Target, hydroxymyristoyl-ACP dehydratase from Guyparkeria (possibly one domain of it): MIDSPQPLAEWTPSPDMPVFRGHFPGNPLLPGAMLIDWAMSAYGDHLANTKAGGSGGADGVTAAPMAVRQARFPAPARPGIPLHLETQPARRGRTRLKVVATPAHGERHVVLDLLLEGQHTDPEATQ

Starting design, a 64-residue minibinder: QFLEIEIDFENGEIRVRYSEEAFIEELLKILEALLKNLLRNSKTKKVAKKLYKAFKKIYRKIKR

Predicted structure:
Amino acid sequence: MIDSPQPLAEWTPSPDMPVFRGHFPGNPLLPGAMLIDWAMSAYGDHLANTKAGGSGGADGVTAAPMAVRQARFPAPARPGIPLHLETQPARRGRTRLKVVATPAHGERHVVLDLLLEGQHTDPEATQ
Amino acid sequence: QFLEIEIDFENGEIRVRYSEEAFIEELLKILEALLKNLLRNSKTKKVAKKLYKAFKKIYRKIKR
Repeated sequence: MIDSPQPLAEWTPSPDMPVFRGHFPGNPLLPGAMLIDWAMSAYGDHLANTKAGGSGGADGVTAAPMAVRQARFPAPARPGIPLHLETQPARRGRTRLKVVATPAHGERHVVLDLLLEGQHTDPEATQ
Repeated sequence: QFLEIEIDFENGEIRVRYSEEAFIEELLKILEALLKNLLRNSKTKKVAKKLYKAFKKIYRKIKR
């Protein structure tokens, strides 16, 4: 179960989402906080689905929120443009998540790059 | 619209680089979301006070 297909998840933010009216008039952009929330939720779902055997992640290993060490926004995410979530391993057991915009006309480009602290330490064990 | 935020858990610091003035309110909302993420994570709990202080320093610098 170590081989993931190209995108882990896809999302095309609807142009009709109310947030685009106020963020920003004449230049609608998906808020960066929404990008982060989506990417991390989708990655968490991916991890839960790839635990073969269905043992459940209720013990906190994969269900615990991962800390964000770095967030980059190289380009804006626009309404109606499909977003693909991709993952890469990083040094020190960390994980890099990238959200890639794939417009019908134009080049693929990164709109979010997150570096996540990958190691979970059980707080009860460190007492 | 380039924005980069780095959180240094070891020193309790937050470093921010950005290129657009119109990005300021977006930057503040992103910082708030990242702080919430950090406060909910048990691994960062022991540096939470330092990170909160770092966030406030950045907030004051940006609003000024």

The site combined a target strand (Arg69 to Phe73), a helix (around Gly32 to Met40) and loops carrying His23, Phe24 and Pro65 to Val68. The binder's first strand paired with the target strand through backbone hydrogen bonds, while its first helix ran from the target's Phe24 to Pro65. All structures and binding effects here were computed, and only experiments could confirm them.

The first candidate, Glu4Gln with Ile5Thr, was predicted to bind much more weakly than the starting design. It could not be placed reliably on the target. Glu4 had formed a salt bridge with target Arg72, and Ile5 had made a backbone hydrogen bond to target Ala71. Losing the charge or making the strand more polar could each have contributed. Neither mutation was kept.

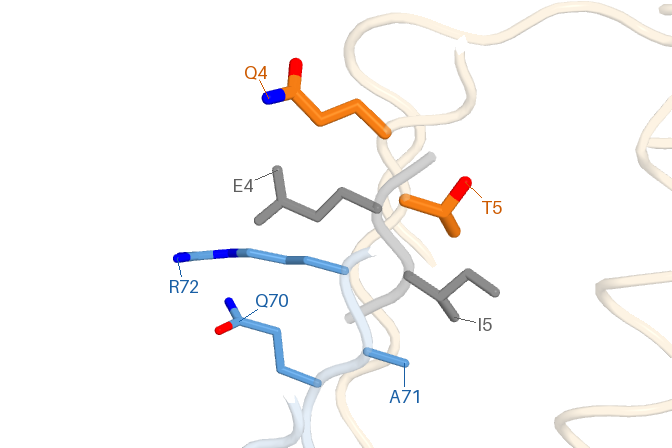
Ile5Thr and Glu4Gln overlaid on the earlier pose near target Gln70, Ala71 and Arg72, with old side chains gray, new ones orange and target residues blue. Throughout, dashed lines are the polar contacts of just the one model drawn; the discussion ignores those that don't recur across predictions.

Phe2Tyr with Leu34Gly also had a strongly negative predicted effect, and the binding position became uncertain. Phe2 had only grazed target Phe73 and Pro74, but Leu34 had rested against target Ile36 and Val68. Glycine removes that hydrophobic side chain and tends to destabilize helices, making it the likelier cause.

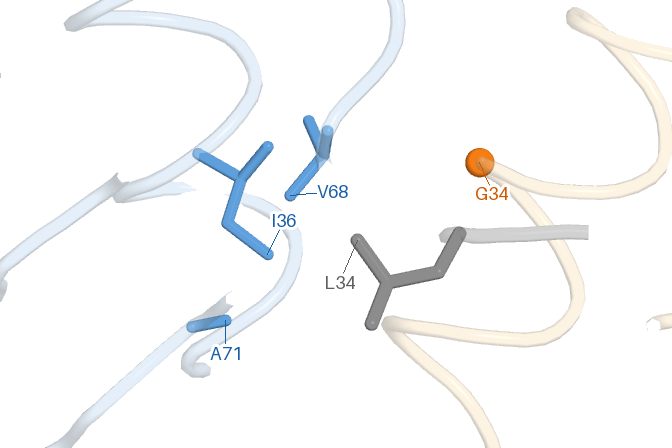
Leu34Gly overlaid on the earlier pose, with target Ile36, Val68 and Ala71.

With Glu6Asn and Lys29Glu, predicted binding was stronger. Glu6 had made little contact, whereas the amide of Asn6 hydrogen-bonded to target Gln70. Lys29 had brushed target Ala33, and Glu29 lay loosely beside target His23. Binder Asn41 lost its contact with target Ala67. The new hydrogen bond may have helped, though the mutations were not tested apart. This became the best design so far.

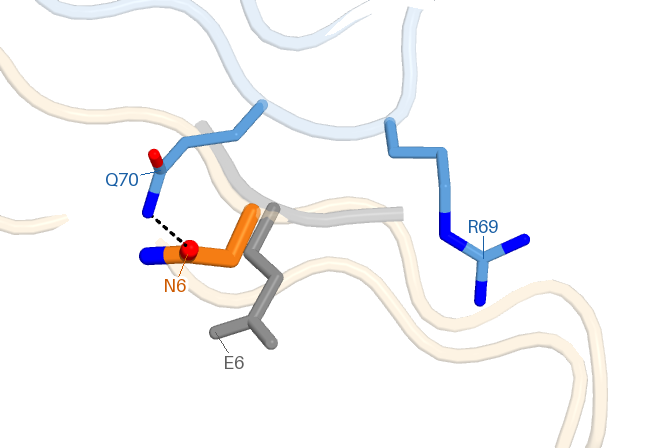
Glu6Asn beside target Arg69 and Gln70.

Glu26Met and Glu29Asn came next, and predicted affinity decreased sharply. No dependable binding arrangement emerged. Glu26 had hydrogen-bonded to the backbone of target Gly32, a role that methionine's nonpolar side chain is poorly suited to fill. Glu29 had been only lightly engaged, so position 26 was the stronger suspect.

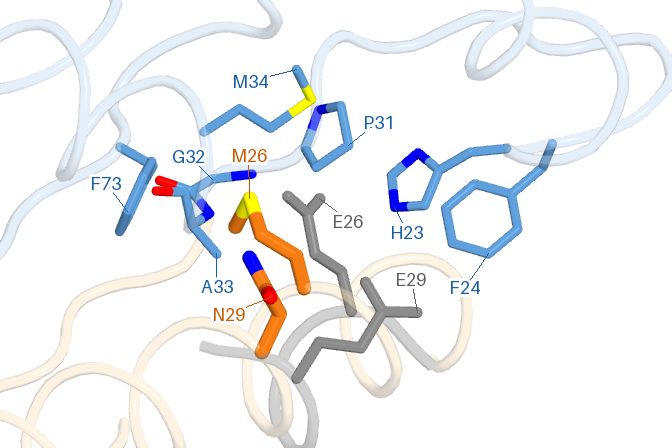
Glu26Met and Glu29Asn overlaid on the earlier pose, near target His23, Phe24, Pro31 and Gly32.

The candidate carrying Glu26Lys and Asn41Asp was predicted to bind far worse, again without a trustworthy placement. Lysine cannot accept a hydrogen bond from the backbone NH of target Gly32, and aspartate lacks the amide with which Asn41 had bonded to the backbone of target Pro65. Either loss could have mattered, and both mutations were dropped.

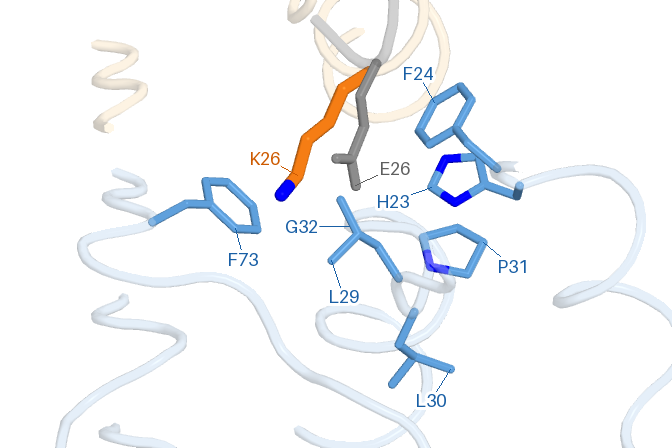
Glu26Lys with target His23, Phe24, Pro31, Gly32 and neighboring residues.

Glu4Gln with Phe9Leu left predicted binding about the same. Gln4 gave up the salt bridge to target Arg72 and a hydrogen bond to target Gln70, but hydrogen-bonded to the arginine instead. Leu9 still lay against target Arg69, though it no longer reached Ala67. The pair was not adopted, but its tolerance of Gln4 suggested that Ile5Thr had been the greater problem in the first candidate.

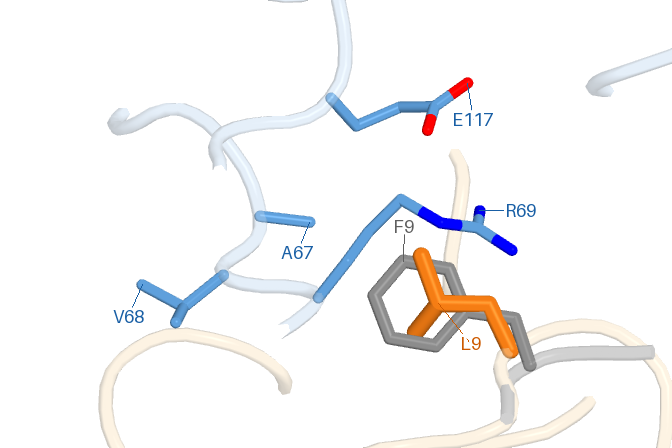
Phe9Leu near target Ala67, Val68, Arg69 and Glu117.

For Gln1Leu with Lys43Arg, predicted affinity was essentially unchanged. Both old residues had made only glancing contacts. Leu1 formed a backbone hydrogen bond with target Ala75, Arg43 added a salt bridge to target Glu117 and a hydrogen bond to the backbone of target Thr121, and binder Asn41 regained target Ala67. The contacts did not explain why these additions brought no benefit, and the best design so far stood.

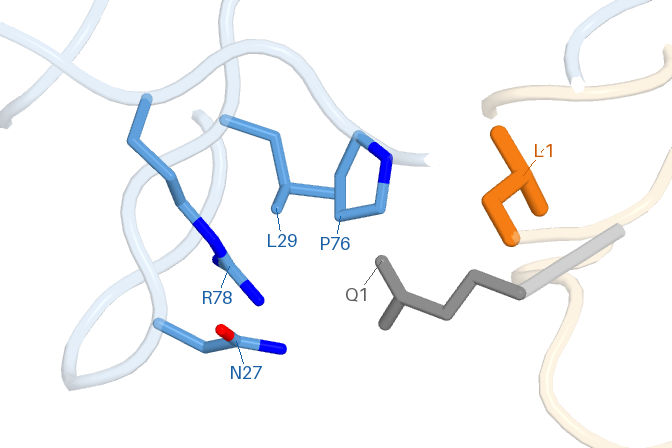
Gln1Leu near target Asn27, Leu29, Pro76 and Arg78.

Ile5Val with Asn41Gln was predicted to bind more tightly. Val5 preserved the backbone bond to target Ala71, and valine is both hydrophobic and well suited to strands. The longer Gln41 exchanged a hydrogen bond to target Pro65 for packing along Pro65, Met66 and Ala67. Binder Leu34 also reached target Ala71, while binder Ile7 lost its packing against target Arg69. Broader coverage of the loop may have contributed, and both mutations were carried forward.

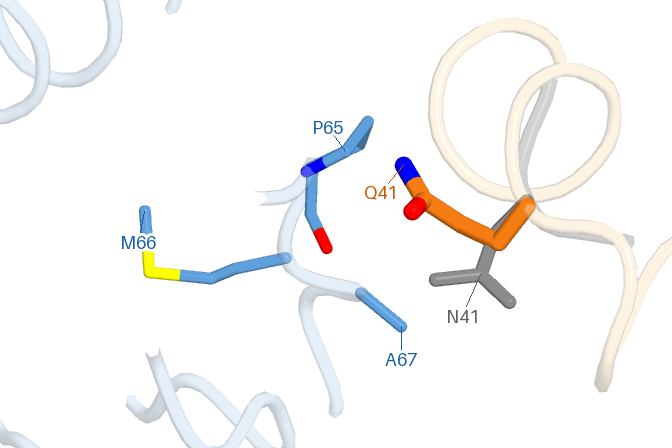
Asn41Gln beside target Pro65, Met66 and Ala67.

Predicted binding was much weaker with Ile7Lys and Gln41Val. Lys7 kept the backbone pairing with target Arg69, packed against it and added a hydrogen bond to the backbone of target Val68, but it also brought like charges together. The shorter Val41, less suited to a helix, no longer reached target Met66. Binder Phe9 and Leu38 lost contact with target Glu117 and Ala67, respectively. Repulsion and poorer packing were both plausible causes.

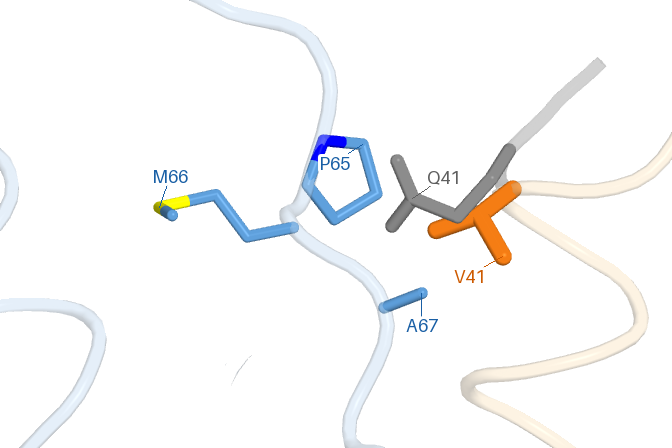
Gln41Val beside target Pro65, Met66 and Ala67.

The predicted effect of Gln1Met with Ala33Leu was negative. Position 1 remained only loosely engaged. Binder Ala33 had sat against the target's own Ala33, and leucine extended to target Ile36 and Asp37. Although binder Ile7 regained target Arg69, binder Leu34 lost target Ile36 and Ala71, and binder Glu4 lost its hydrogen bond to target Gln70. The extra bulk may have wedged the helices apart.

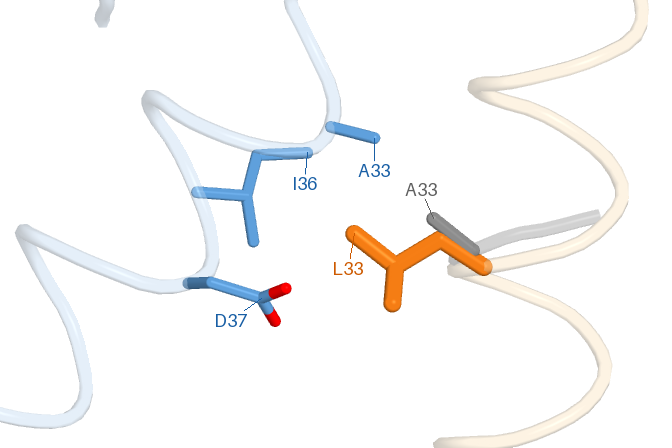
Ala33Leu facing target Ala33, Ile36 and Asp37.

Glu29Gln with Asn37Leu was predicted to bind much worse. In the best design so far, Glu29 had hydrogen-bonded to target His23, and Asn37 to the backbone of target Met66 and Val68. Both replacements made only faint contacts, and binder Glu25 and Glu26 came away from target Phe24. Leucine has no polar group to offer an exposed backbone, though the loss at position 29 could also have mattered.

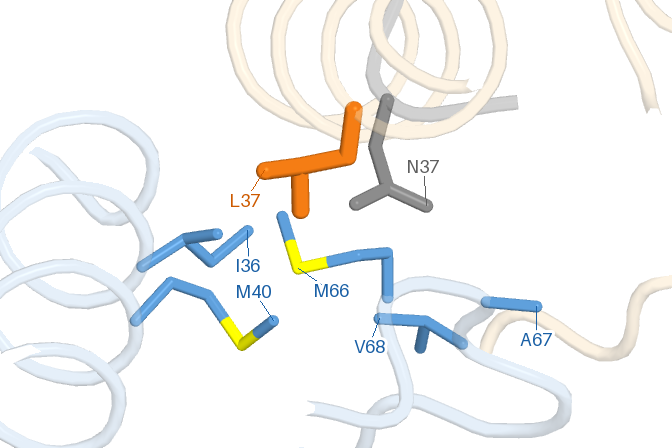
Asn37Leu near target Ile36, Met40, Met66, Ala67 and Val68.

Predicted affinity increased with Gln1Asn and Phe23Pro. Asn1 settled against target Phe73 and Pro74, which Gln1 had only skimmed. Pro23 retained contact with target Phe24 but not Asn27. Binder Phe2 gained target Ala75 and Pro76, and binder Glu26 gained target Leu29, while binder Phe9 and Leu38 lost target Glu117 and Ala67. Proline may have stiffened the loop leading into the helix and helped this end sit closer. The pair entered the best design so far.

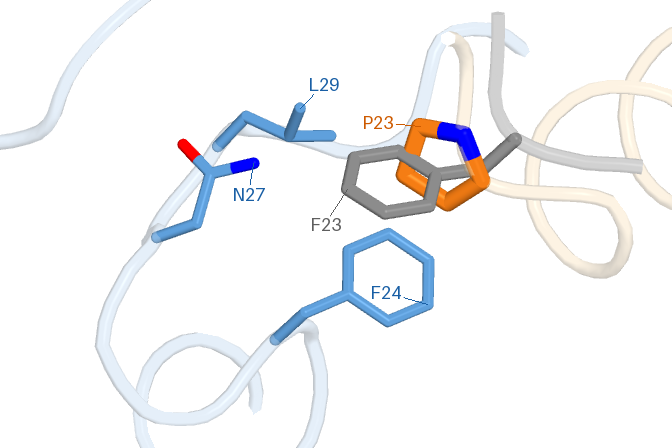
Phe23Pro near target Phe24, Asn27 and Leu29.

The next candidate, Asn1Asp with Gln41Glu, was predicted to bind better. Asp1 kept the contacts with target Phe73 and Pro74 and added packing and a salt bridge with target Arg72. Glu41 lay along target Pro65, Met66 and Ala67, where Gln41 had by then been reaching only Met66 and Ala67. The new charge pair offered a reasonable explanation, though neither mutation was isolated. Both were retained.

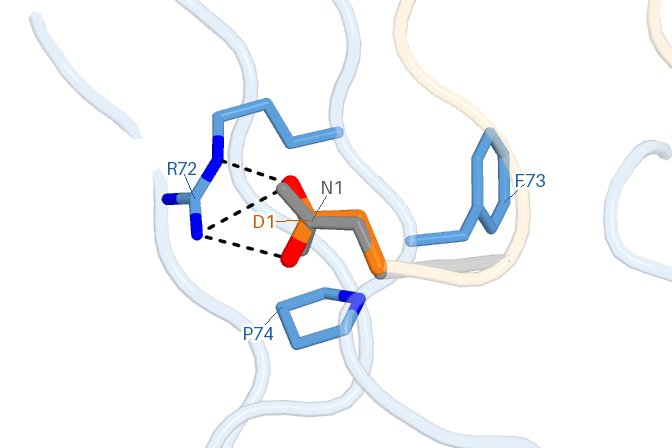
Asn1Asp beside target Arg72, Phe73 and Pro74.

Phe2Ile with Ala33Ile produced a large decrease in predicted affinity. Ile2 still met target Phe73, but lost the backbone hydrogen bond to it and the packing on target Ala75 and Pro76. Ile33, like leucine before it, reached target Ile36 and Asp37. Binder Asp1 lost its hold on target Arg72 and Phe73, although binder Glu4 took over the salt bridge. A loosened strand tip and crowding between the helices could both have contributed.

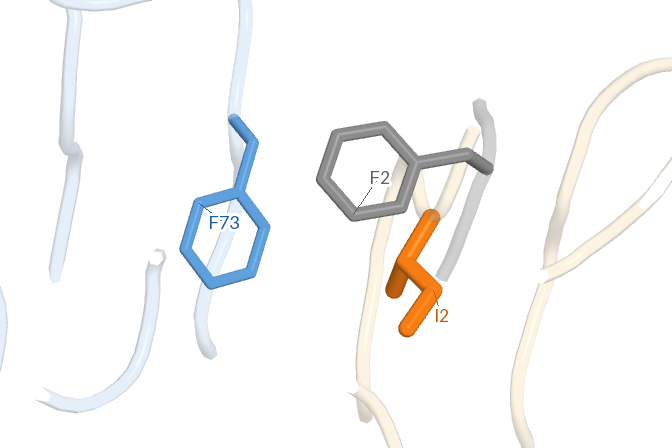
Phe2Ile beside target Phe73, with the old binder overlaid on the new pose.

With Val5Ser and Ile30Leu, the predicted effect was strongly negative, and the model found no convincing way to seat the binder. Val5 had paired with target Ala71, and Ile30 had fitted against target Gly32 and Phe73. Serine, like threonine earlier, put a hydroxyl where hydrophobic residues had been tolerated, which may have destabilized the strand. Leucine's different branching might also have spoiled the fit.

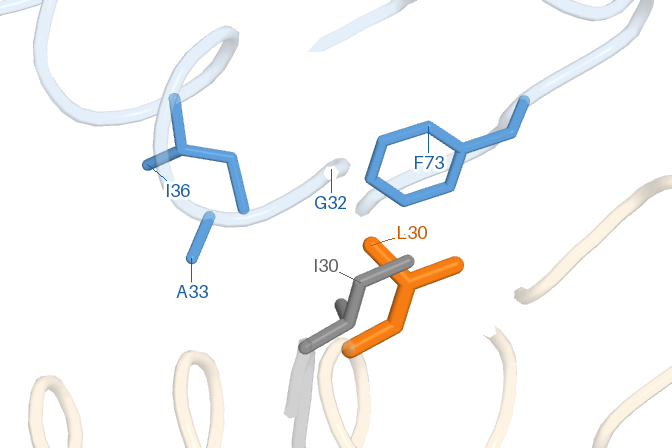
Ile30Leu near target Gly32, Ala33, Ile36 and Phe73.

The candidate with Phe9Thr and Ile30Met was predicted to bind far more weakly. Thr9 hardly reached target Arg69, whereas phenylalanine had covered both it and Ala67. Met30 kept isoleucine's contacts with target Gly32 and Phe73, yet binder Asp1 lost packing on target Arg72 and Phe73, and binder Phe2 lost target Ala75. The smaller residue at position 9 was a plausible cause, but a changed fit at position 30 could not be excluded.

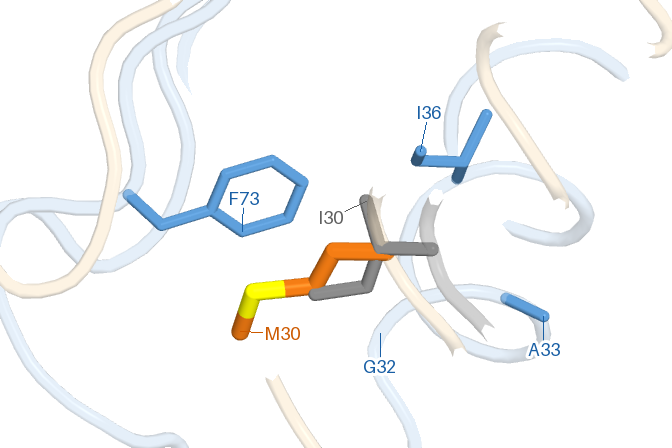
Ile30Met near target Gly32, Ala33, Ile36 and Phe73.

Asn37Ile with Glu41Gln gave weaker predicted binding. Ile37 made only light contacts and lost the hydrogen bonds to the backbone of target Met66 and Val68. Gln41 picked up those bonds, perhaps softening the loss, but no longer packed on target Pro65. Binder Leu34 and Arg40 also lost target Val68 and Pro65, respectively. The mutations were not kept.

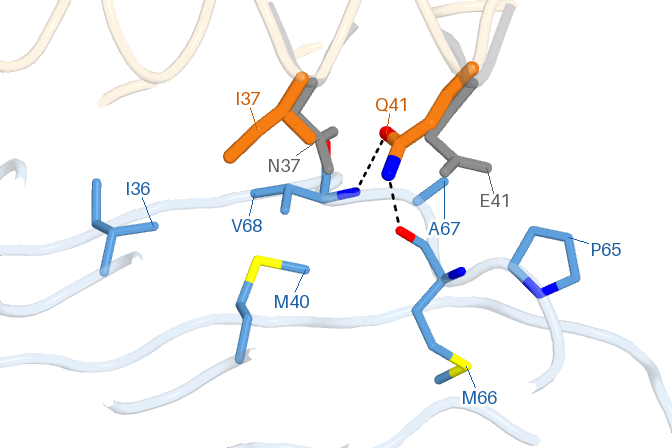
Glu41Gln and Asn37Ile near target Pro65, Met66, Ala67 and Val68.

The best design overall came from the Asn1Asp and Gln41Glu candidate. Relative to the start it carried Gln1Asp, Ile5Val, Glu6Asn, Phe23Pro, Lys29Glu and Asn41Glu, and it was predicted to bind much more tightly, with a confidently modelled interface.

Final design: DFLEVNIDFENGEIRVRYSEEAPIEELLEILEALLKNLLRESKTKKVAKKLYKAFKKIYRKIKR

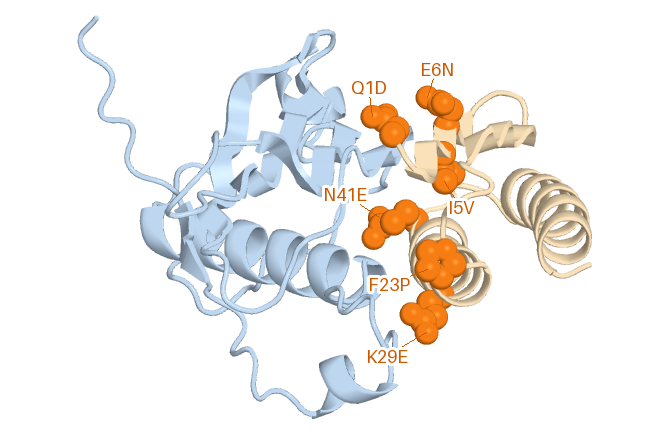
The final complex, with the target pale blue, the binder pale orange and side chains that differ from the start shown as orange spheres.

The predictions favored a binder strand whose positions 2, 3, 5 and 7 paired with the backbone of target Phe73, Ala71 and Arg69. The best design had Asp1 beside target Arg72, an aromatic Phe2 over target Phe73 to Pro76, and Glu4 and Asn6 hydrogen-bonding to target Gln70. Valine or isoleucine suited position 5, and a large hydrophobic residue suited position 9. Along the binder helix, the favored pattern was a preceding Pro23 against target Phe24, glutamates at 26 and 29 for the target's Gly32 backbone and His23, a small Ala33, and hydrophobic Ile30 and Leu34 against target Phe73, Ile36 and Val68. It ended with Asn37 bonding to the backbone of target Met66 and Val68, and a long polar glutamate or glutamine at 41 along target Pro65 to Ala67.

Because mutations came in pairs, each preference remained an inference. With that caveat, the predictions argued against a hydroxyl at binder position 5, lysine at 7, a small residue at 9, replacing Glu26 or Ile30, bulk at 33, glycine at 34, and hydrophobic residues at 37 or 41.